# Exploring a minibinder against a Bacteroidota S4 domain protein

The starting design is a three-helix minibinder of 71 residues. It lays helices 1 and 2 across a lysine- and arginine-rich face of its target, an RNA-binding S4 domain-containing protein from Bacteroidota.

Target: MGAGVRIDKYLWAVRLFKTRSIAAEACKKGRVTIGGMSVKSSRIIKEGEEIDIRIAPITRRFKVLDVAEKRMGAKLTPDFVKDITPPDQLEMLELARLASNANRDRGMGRPTKKDRRDLERLQDGDWDI

Starting design: SEDLRDALDMLKDARDALRPFGKLGDRREARYAILDFELTLRKYPGVLGDRDVQRAIREFREAAREYRRNQ

This is the structural model for those sequences.
């Protein structure tokens, strides 16, 4: 019954999503499931849980080894999360990657063209609220 | 309110993510932090008038300027 960590923070902290906002949106869209059921971004997770994430064309599966709230460097992530994606899914991913050699715009949670343009303007540090 | 609490928490996370990488020259992580900041403000437009939110915005903008200066 200890304090846990919101799943959107955890997923971002272990680098499964680029931003916490994108992780939260993935939950809202039903791409993140536990036990076959979609979860809200505020779902508290703890060690030992298995999280499924739909990353077209496959579903990846991750085991929580330890919780985390702060975005960590890539070298640390294996201490906190383990990829337990079934091998047949990994084979499907490889086949899909080969089939998409002429199209490189596949990615998890990528912004629309309009969002990308807005993002580029903000990344130049020129924004108003 | 819950939106206010969530927005402040997310803005803090974005600012904290920006600071370590801005000084080390990790442009990708800095750009992710900036994206997260913008997406958070778009998600919670009703909290923009809050004094603590405005302070968090100023702190983030200062960090972003420092990042730009150090590129």
């Amino acid at each position: 019954m200890g304090a846990g960590v919101r799943i959107d923070k955890y997923l971002w902290a272990v680098r499964l999503f680029k931003t916490r906002s994108i992780a939260a949106e993935a939950c809202k869209k039903g791409r993140v499931t536990i036990g076959g059921m979609s979860v809200k971004s505020s779902r508290i997770i703890k060690e030992g849980e298995e999280i499924d994430i739909r990353i077209a064309p496959i579903t990846r599966r991750f085991k929580v080894l330890d919780v985390a709230e702060k975005r960590m460097g890539a070298k640390l992530t294996p201490d906190f999360v383990k990829d337990i994606t079934p091998p047949d899914q990994l084979e499907m991913l490889e086949l899909a990657r080969l089939a998409s050699n002429a199209n490189r715009d596949r990615g998890m949670g990528r912004p629309t063209k309009k969002d990308r343009r807005d993002l580029e303007r903000l990344q130049d540090g020129d924004w108003d609220i | 309110s819950e939106d206010l609490r969530d927005a402040l928490d997310m803005l803090k996370d974005a600012r904290d993510a920006l600071r370590p990488f801005g000084k080390l020259g990790d442009r990708r992580e800095a750009r992710y932090a900036i994206l997260d900041f913008e997406l958070t403000l778009r998600k919670y437009p009703g909290v923009l008038g809050d004094r603590d939110v405005q302070r968090a915005i100023r702190e983030f903008r200062e960090a972003a300027r420092e990042y730009r200066r150090n590129q």

All structures and binding effects described here are computed, not measured. Each candidate makes substitutions in the incumbent, the best binder design so far, and these carry forward only if it becomes the new incumbent.

## 1. L39K

Q: Binder Leu39, on helix 2, rests against target Ser21 and Ile22. What does lysine do here?

A: It is predicted to weaken binding greatly. Lys39 only grazes Ser21, and binder Leu35 and Asp36 lose packing too, suggesting that this spot prefers a nonpolar side chain.

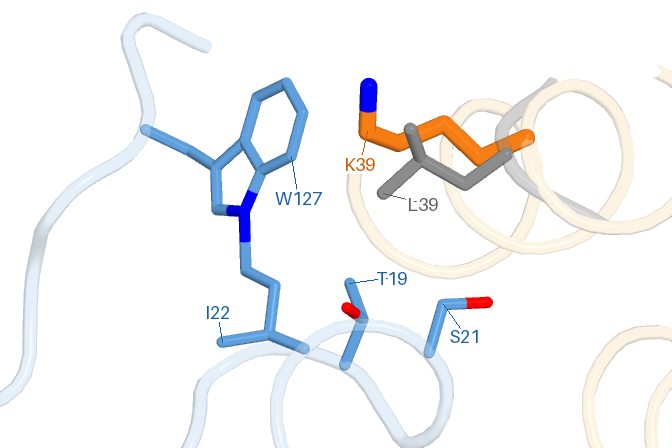
L39K near target Thr19, Ser21 and Ile22, with the old side chain gray, the new orange and target residues blue. Dashes in these pictures mark polar contacts in a single prediction; a bond that most other predictions lack is treated as absent in the text.

## 2. F60Y

Q: Binder Phe60, on helix 3, has no lasting target contact. Does adding a hydroxyl matter?

A: The result is a predicted loss. Tyr60 also stays off the target, and binder Lys12 is no longer near target Lys70. These contacts do not explain the outcome.

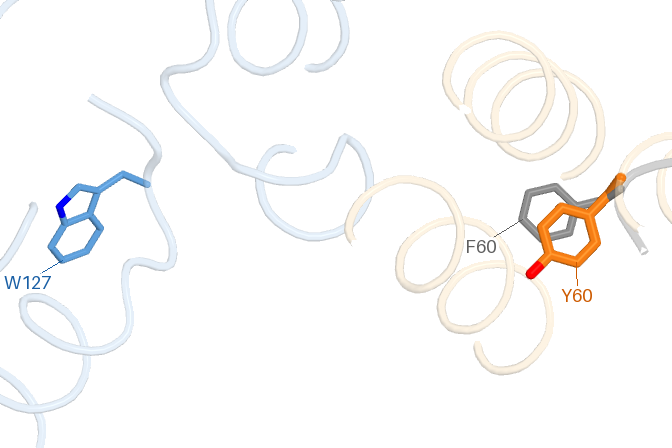
F60Y, shown with target Trp127.

## 3. D36E

Q: Binder Asp36, on helix 2, nestles against target Thr19 and Arg20, hydrogen-bonding to the backbone of Arg20 and Ser21 and to the Ser21 side chain. How does a longer acid fare?

A: It is predicted to bind far worse. Glu36 keeps Thr19 and Ser21 but loses Arg20, while binder Met10 and Thr40 let go of Ser21. The charge is unchanged, so length probably matters.

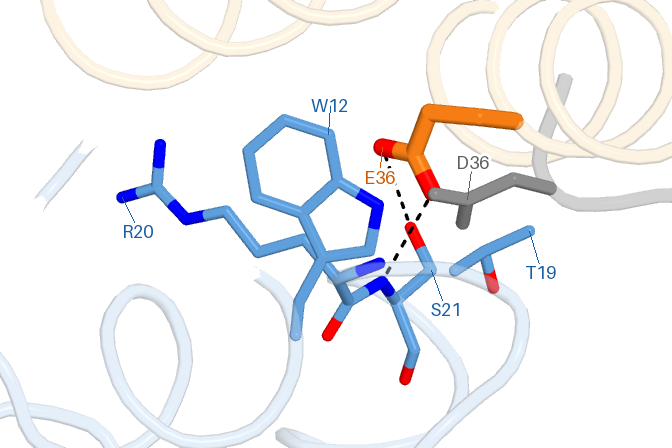
D36E beside target Thr19, Arg20 and Ser21.

## 4. E29P/L39Q

Q: On helix 2, binder Glu29 forms salt bridges with target Arg15 and Arg71, while Leu39 meets target Ser21 and Ile22. What follows from proline and glutamine?

A: A large predicted loss follows, with no reliable placement on the target. Lost charge pairing, helix strain from proline or poorer packing could each contribute.

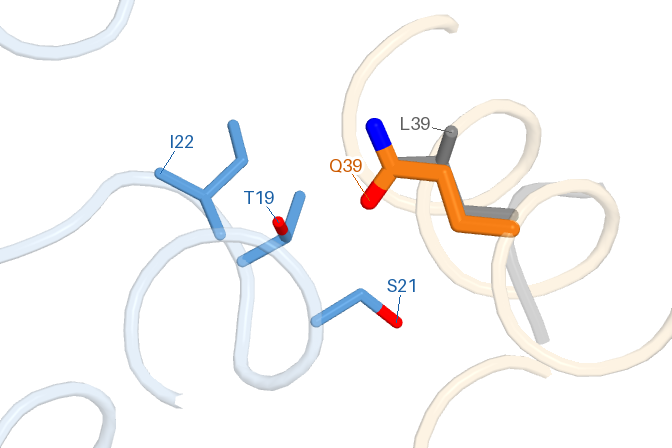
L39Q laid onto the incumbent's pose, near target Thr19, Ser21 and Ile22.

## 5. D16E

Q: Binder Asp16, on helix 1, forms a salt bridge with target Lys70. How does a longer acid fare here?

A: It is predicted to strengthen binding, and this candidate becomes the incumbent. Glu16 keeps the bridge as the binder shifts, so its extra reach may allow a more comfortable fit.

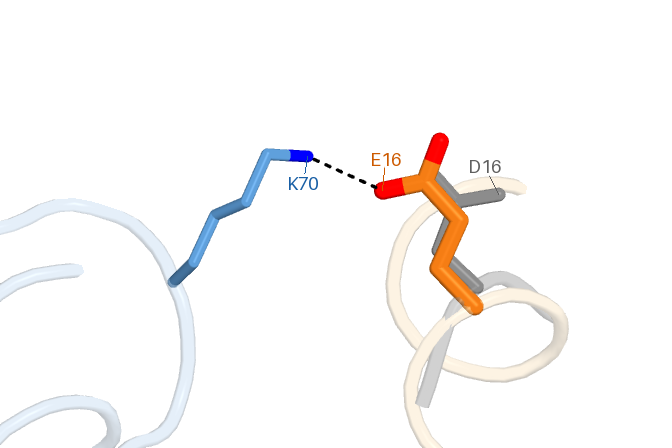
D16E and target Lys70, with the old binder laid onto the new pose.

## 6. R15K

Q: Binder Arg15, on helix 1, makes no persistent target contact. What does another positive residue do?

A: Predicted binding is about the same, and the incumbent stays. Lys15 finds no partner either, consistent with a mild change outside the interface.

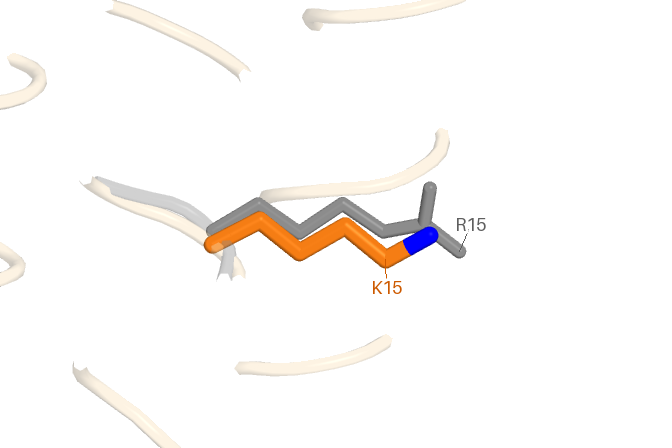
R15K, with no target residue near enough to draw.

## 7. R15K/P20F

Q: Neither Arg15 nor Pro20 of binder helix 1 consistently touches the target. What happens with lysine and phenylalanine?

A: This is a far better predicted binder, and both substitutions join D16E in the incumbent. Phe20 only brushes target Arg71, but binder Phe21 now lies against that arginine. Binder Lys43 gains a salt bridge to target Glu25, though it also nears target Lys28.

Since R15K alone changes little, P20F is the likely cause. Replacing proline may reshape the local backbone and present the neighboring ring to the target.

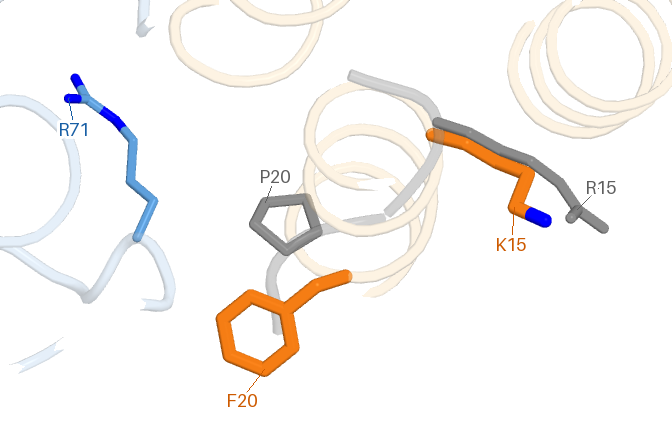
R15K/P20F, shown with target Arg71.

## 8. F21Q

Q: Binder Phe21 lies against target Arg71. What does a polar amide do in its place?

A: It is expected to hurt. Gln21 makes no lasting contact, probably because it lacks the broad aromatic face that arginine often rests against.

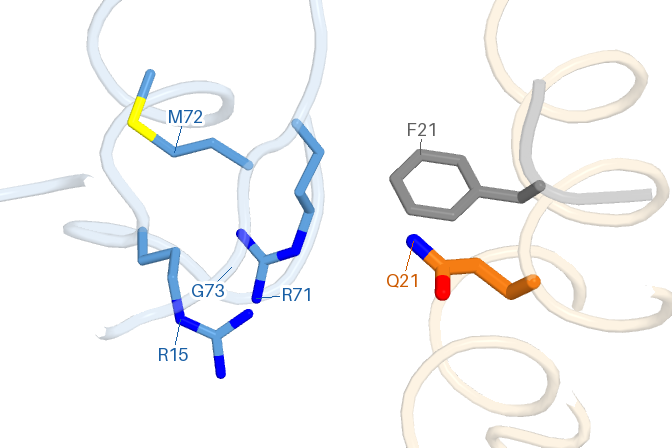
F21Q near target Arg15, Arg71, Met72 and Gly73.

## 9. D13R

Q: Binder Asp13, on helix 1, pairs with target Lys9 and Arg20 and touches target Trp12. What does reversing its charge do?

A: Predicted binding weakens sharply, and no dependable pose emerges. Arginine is probably repelled by the residues that attract aspartate.

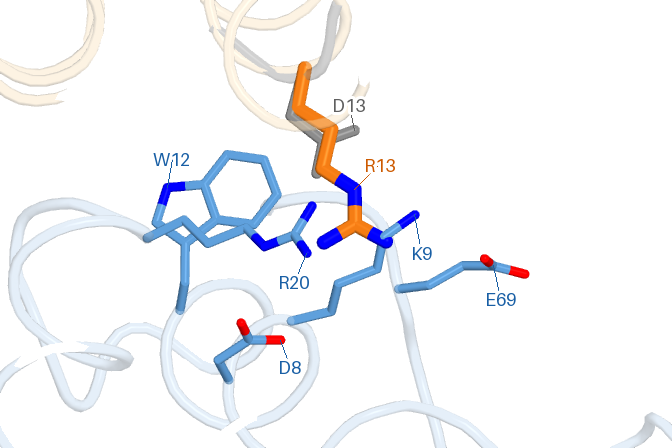
D13R laid onto the incumbent's pose, near target Lys9, Trp12 and Arg20.

## 10. F21D/L35Q

Q: Binder Phe21 contacts target Arg71, and binder Leu35 contacts target Thr19. How do an acid and an amide compare?

A: They make a much poorer predicted binder. Gln35 still meets Thr19, but Asp21 does not engage Arg71, and binder Lys43 loses its bridge to target Glu25. As with F21Q, the missing ring may matter, although L35Q could share the blame.

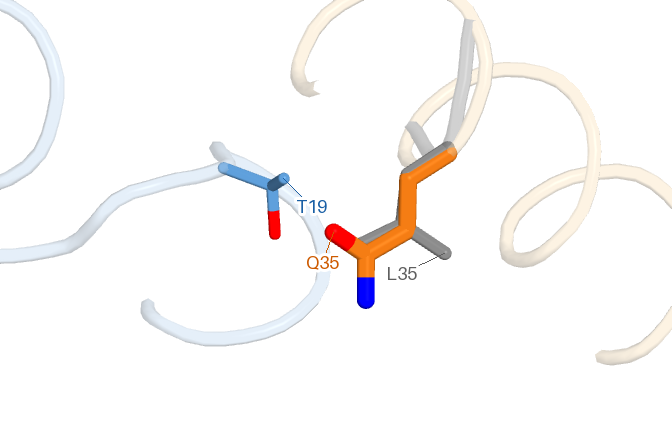
L35Q and target Thr19, with the old binder laid onto the new pose.

## 11. D13E/D36W

Q: Binder Asp13 bridges target Lys9 and Arg20, while binder Asp36 hydrogen-bonds to target Arg20 and Ser21. What do larger side chains bring?

A: They bring a large predicted loss and an uncertain pose. Tryptophan cannot accept hydrogen bonds as aspartate does, a plausible cause, but the effect of Glu13 cannot be separated.

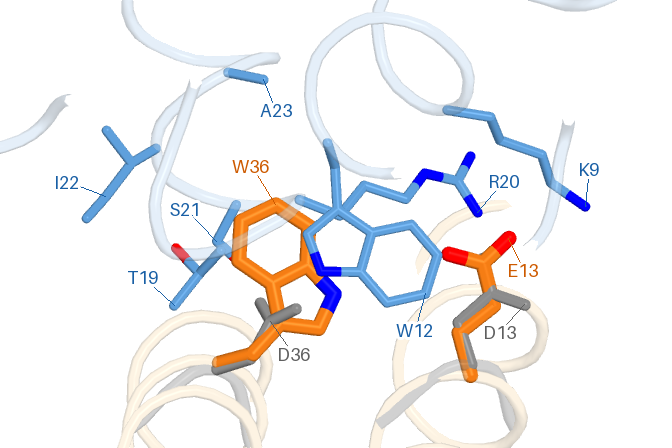
D13E/D36W laid onto the incumbent's pose, near target Lys9, Trp12, Arg20 and Ser21.

## 12. E29K/K43Q

Q: Binder Glu29 pairs with target Arg15 and Arg71, and binder Lys43 with target Glu25. Each also sits near a like charge, target Asp128 and Lys28 respectively. What if one is reversed and the other neutralized?

A: The candidate is predicted to bind far worse and cannot be placed reliably. The salt bridges likely outweigh any relief from repulsion.

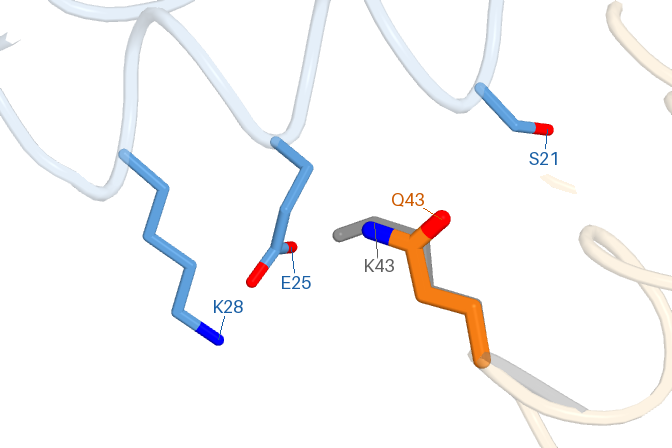
K43Q laid onto the incumbent's pose, near target Ser21, Glu25 and Lys28.

## 13. Y32D/D36Y

Q: Binder Tyr32 leans on target Lys18, and binder Asp36 holds the target backbone at Arg20 and Ser21. What if ring and acid trade places?

A: The swap is expected to hurt badly, leaving the pose unresolved. Net charge is preserved, so the position of these groups appears to matter.

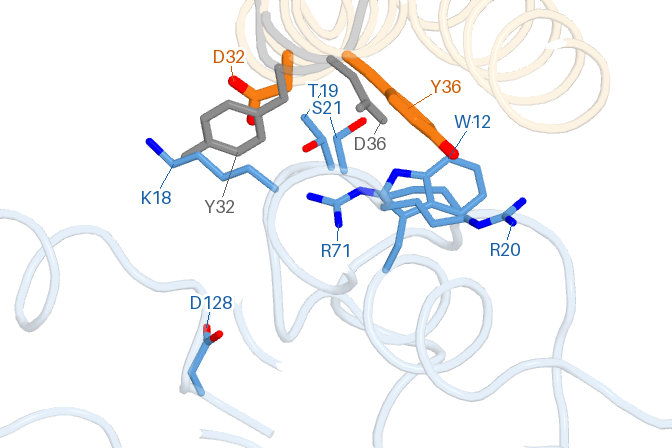
Y32D/D36Y near target Lys18, Thr19, Arg20 and Ser21.

## 14. D13N/T40N

Q: Binder Asp13 pairs with target Lys9 and Arg20, and binder Thr40 hydrogen-bonds to target Ser21. How does asparagine serve at both?

A: The predicted loss is large, with no trustworthy pose. Neutral Asn13 cannot form salt bridges, which may explain it, though Asn40 could contribute.

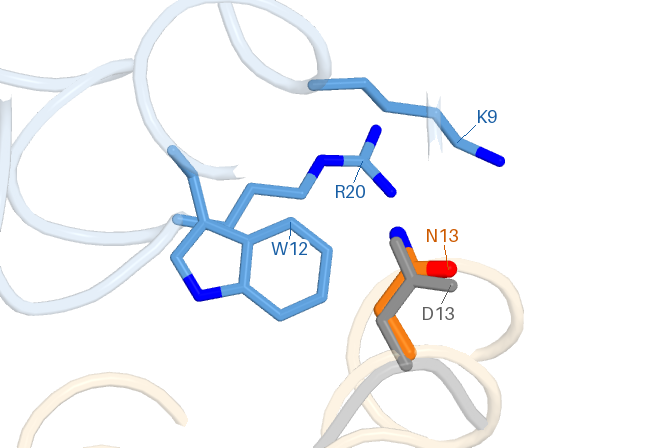
D13N laid onto the incumbent's pose, near target Lys9, Trp12 and Arg20.

## 15. E29K/L35E

Q: Binder Glu29 bridges target Arg15 and Arg71, while binder Leu35 touches target Thr19. What do new charges do here?

A: They are predicted to weaken binding severely, and the placement is doubtful. Both candidates carrying Lys29 fare alike, suggesting repulsion by the arginines, but neither isolates it.

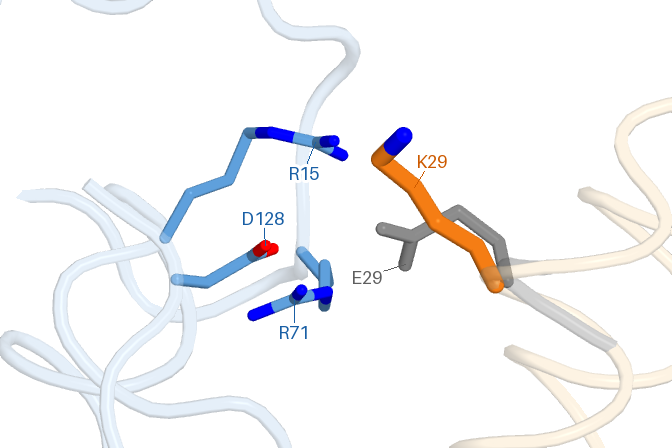
E29K laid onto the incumbent's pose, near target Arg15, Arg71 and Asp128.

## 16. D13I

Q: Besides its salt bridges, binder Asp13 touches target Trp12. How does a hydrophobic residue fare?

A: It gives a far poorer predicted binder. The pose changes, with Ile13 against target Pro57 and Ala96. The acid seems necessary to hold the original site.

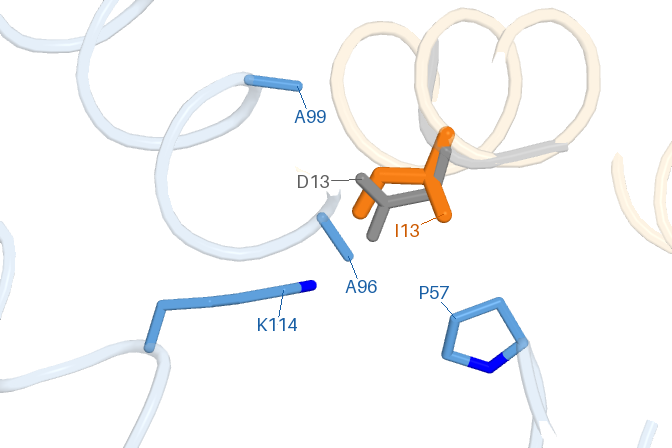
D13I near target Pro57 and Ala96, with the old binder laid onto the new pose.

## 17. E16F/A17D

Q: On helix 1, binder Glu16 pairs with target Lys70, and Ala17 grazes target Trp12. What comes of a ring and an acid?

A: A large predicted loss results. The binder shifts, Phe16 merely skims Lys70, Asp17 presses against Trp12, and binder Asp36 loses its packing with target Arg20. Losing the bridge and setting an acid against tryptophan may both be costly.

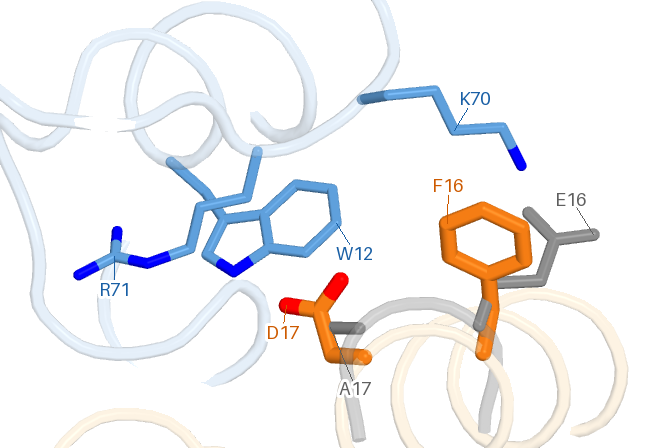
E16F/A17D near target Trp12, Lys70 and Arg71.

## 18. E16L/A17G

Q: What if binder Glu16, paired with target Lys70, becomes leucine, and binder Ala17, beside target Trp12, becomes glycine?

A: The design is predicted to bind much worse, without a settled pose. Leucine cannot keep the salt bridge, and glycine may loosen the helix; either could be responsible.

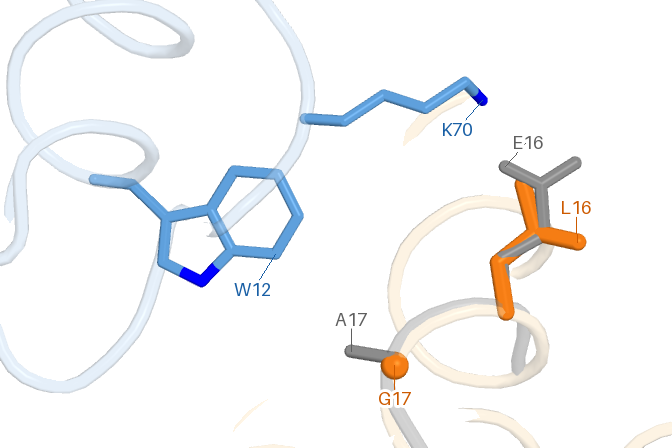
E16L/A17G laid onto the incumbent's pose, near target Trp12 and Lys70.

## 19. A30V/A64L

Q: Binder Ala30, on helix 2, and Ala64, on helix 3, have no regular target contact. Does more hydrophobic bulk matter?

A: Predicted binding is essentially unchanged, so the incumbent stays. Neither new side chain engages the target, and the fold apparently tolerates the pair.

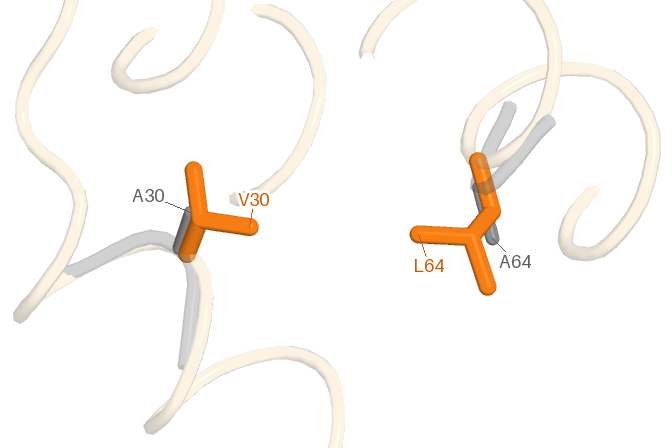
A30V/A64L, with no target residue near enough to draw.

## The final design and what the target wants

The best design is candidate 7, carrying R15K/D16E/P20F. It is predicted to bind far better than the start, with a confidently modelled interface.

Final design: SEDLRDALDMLKDAKEALRFFGKLGDRREARYAILDFELTLRKYPGVLGDRDVQRAIREFREAAREYRRNQ

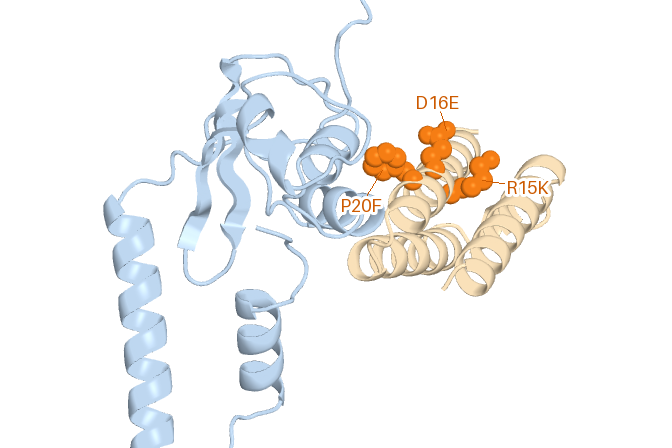
The final complex, with the target pale blue, the binder pale orange and side chains that differ from the start as orange spheres.

The predictions favor precisely placed binder acids: Asp13 for target Lys9 and Arg20, Glu16 for target Lys70, and probably Glu29 for target Arg15 and Arg71. Length counts too. Glutamate is preferred at binder position 16, but the shorter aspartate at 36, where it meets the target backbone. Binder Asp6 and Asp9 also form salt bridges, though neither is varied.

Around these acids, the predictions favor an aromatic ring at binder position 21 against target Arg71, apparently helped by phenylalanine at 20, and nonpolar Leu39 against target Ile22. Binder Tyr32 and Leu35 add packing, Thr40 a hydrogen bond and Lys43 a salt bridge, but none is tested alone.

The predictions argue against removing or reversing the interface acids, enlarging binder Asp36, or making binder Phe21 or Leu39 polar.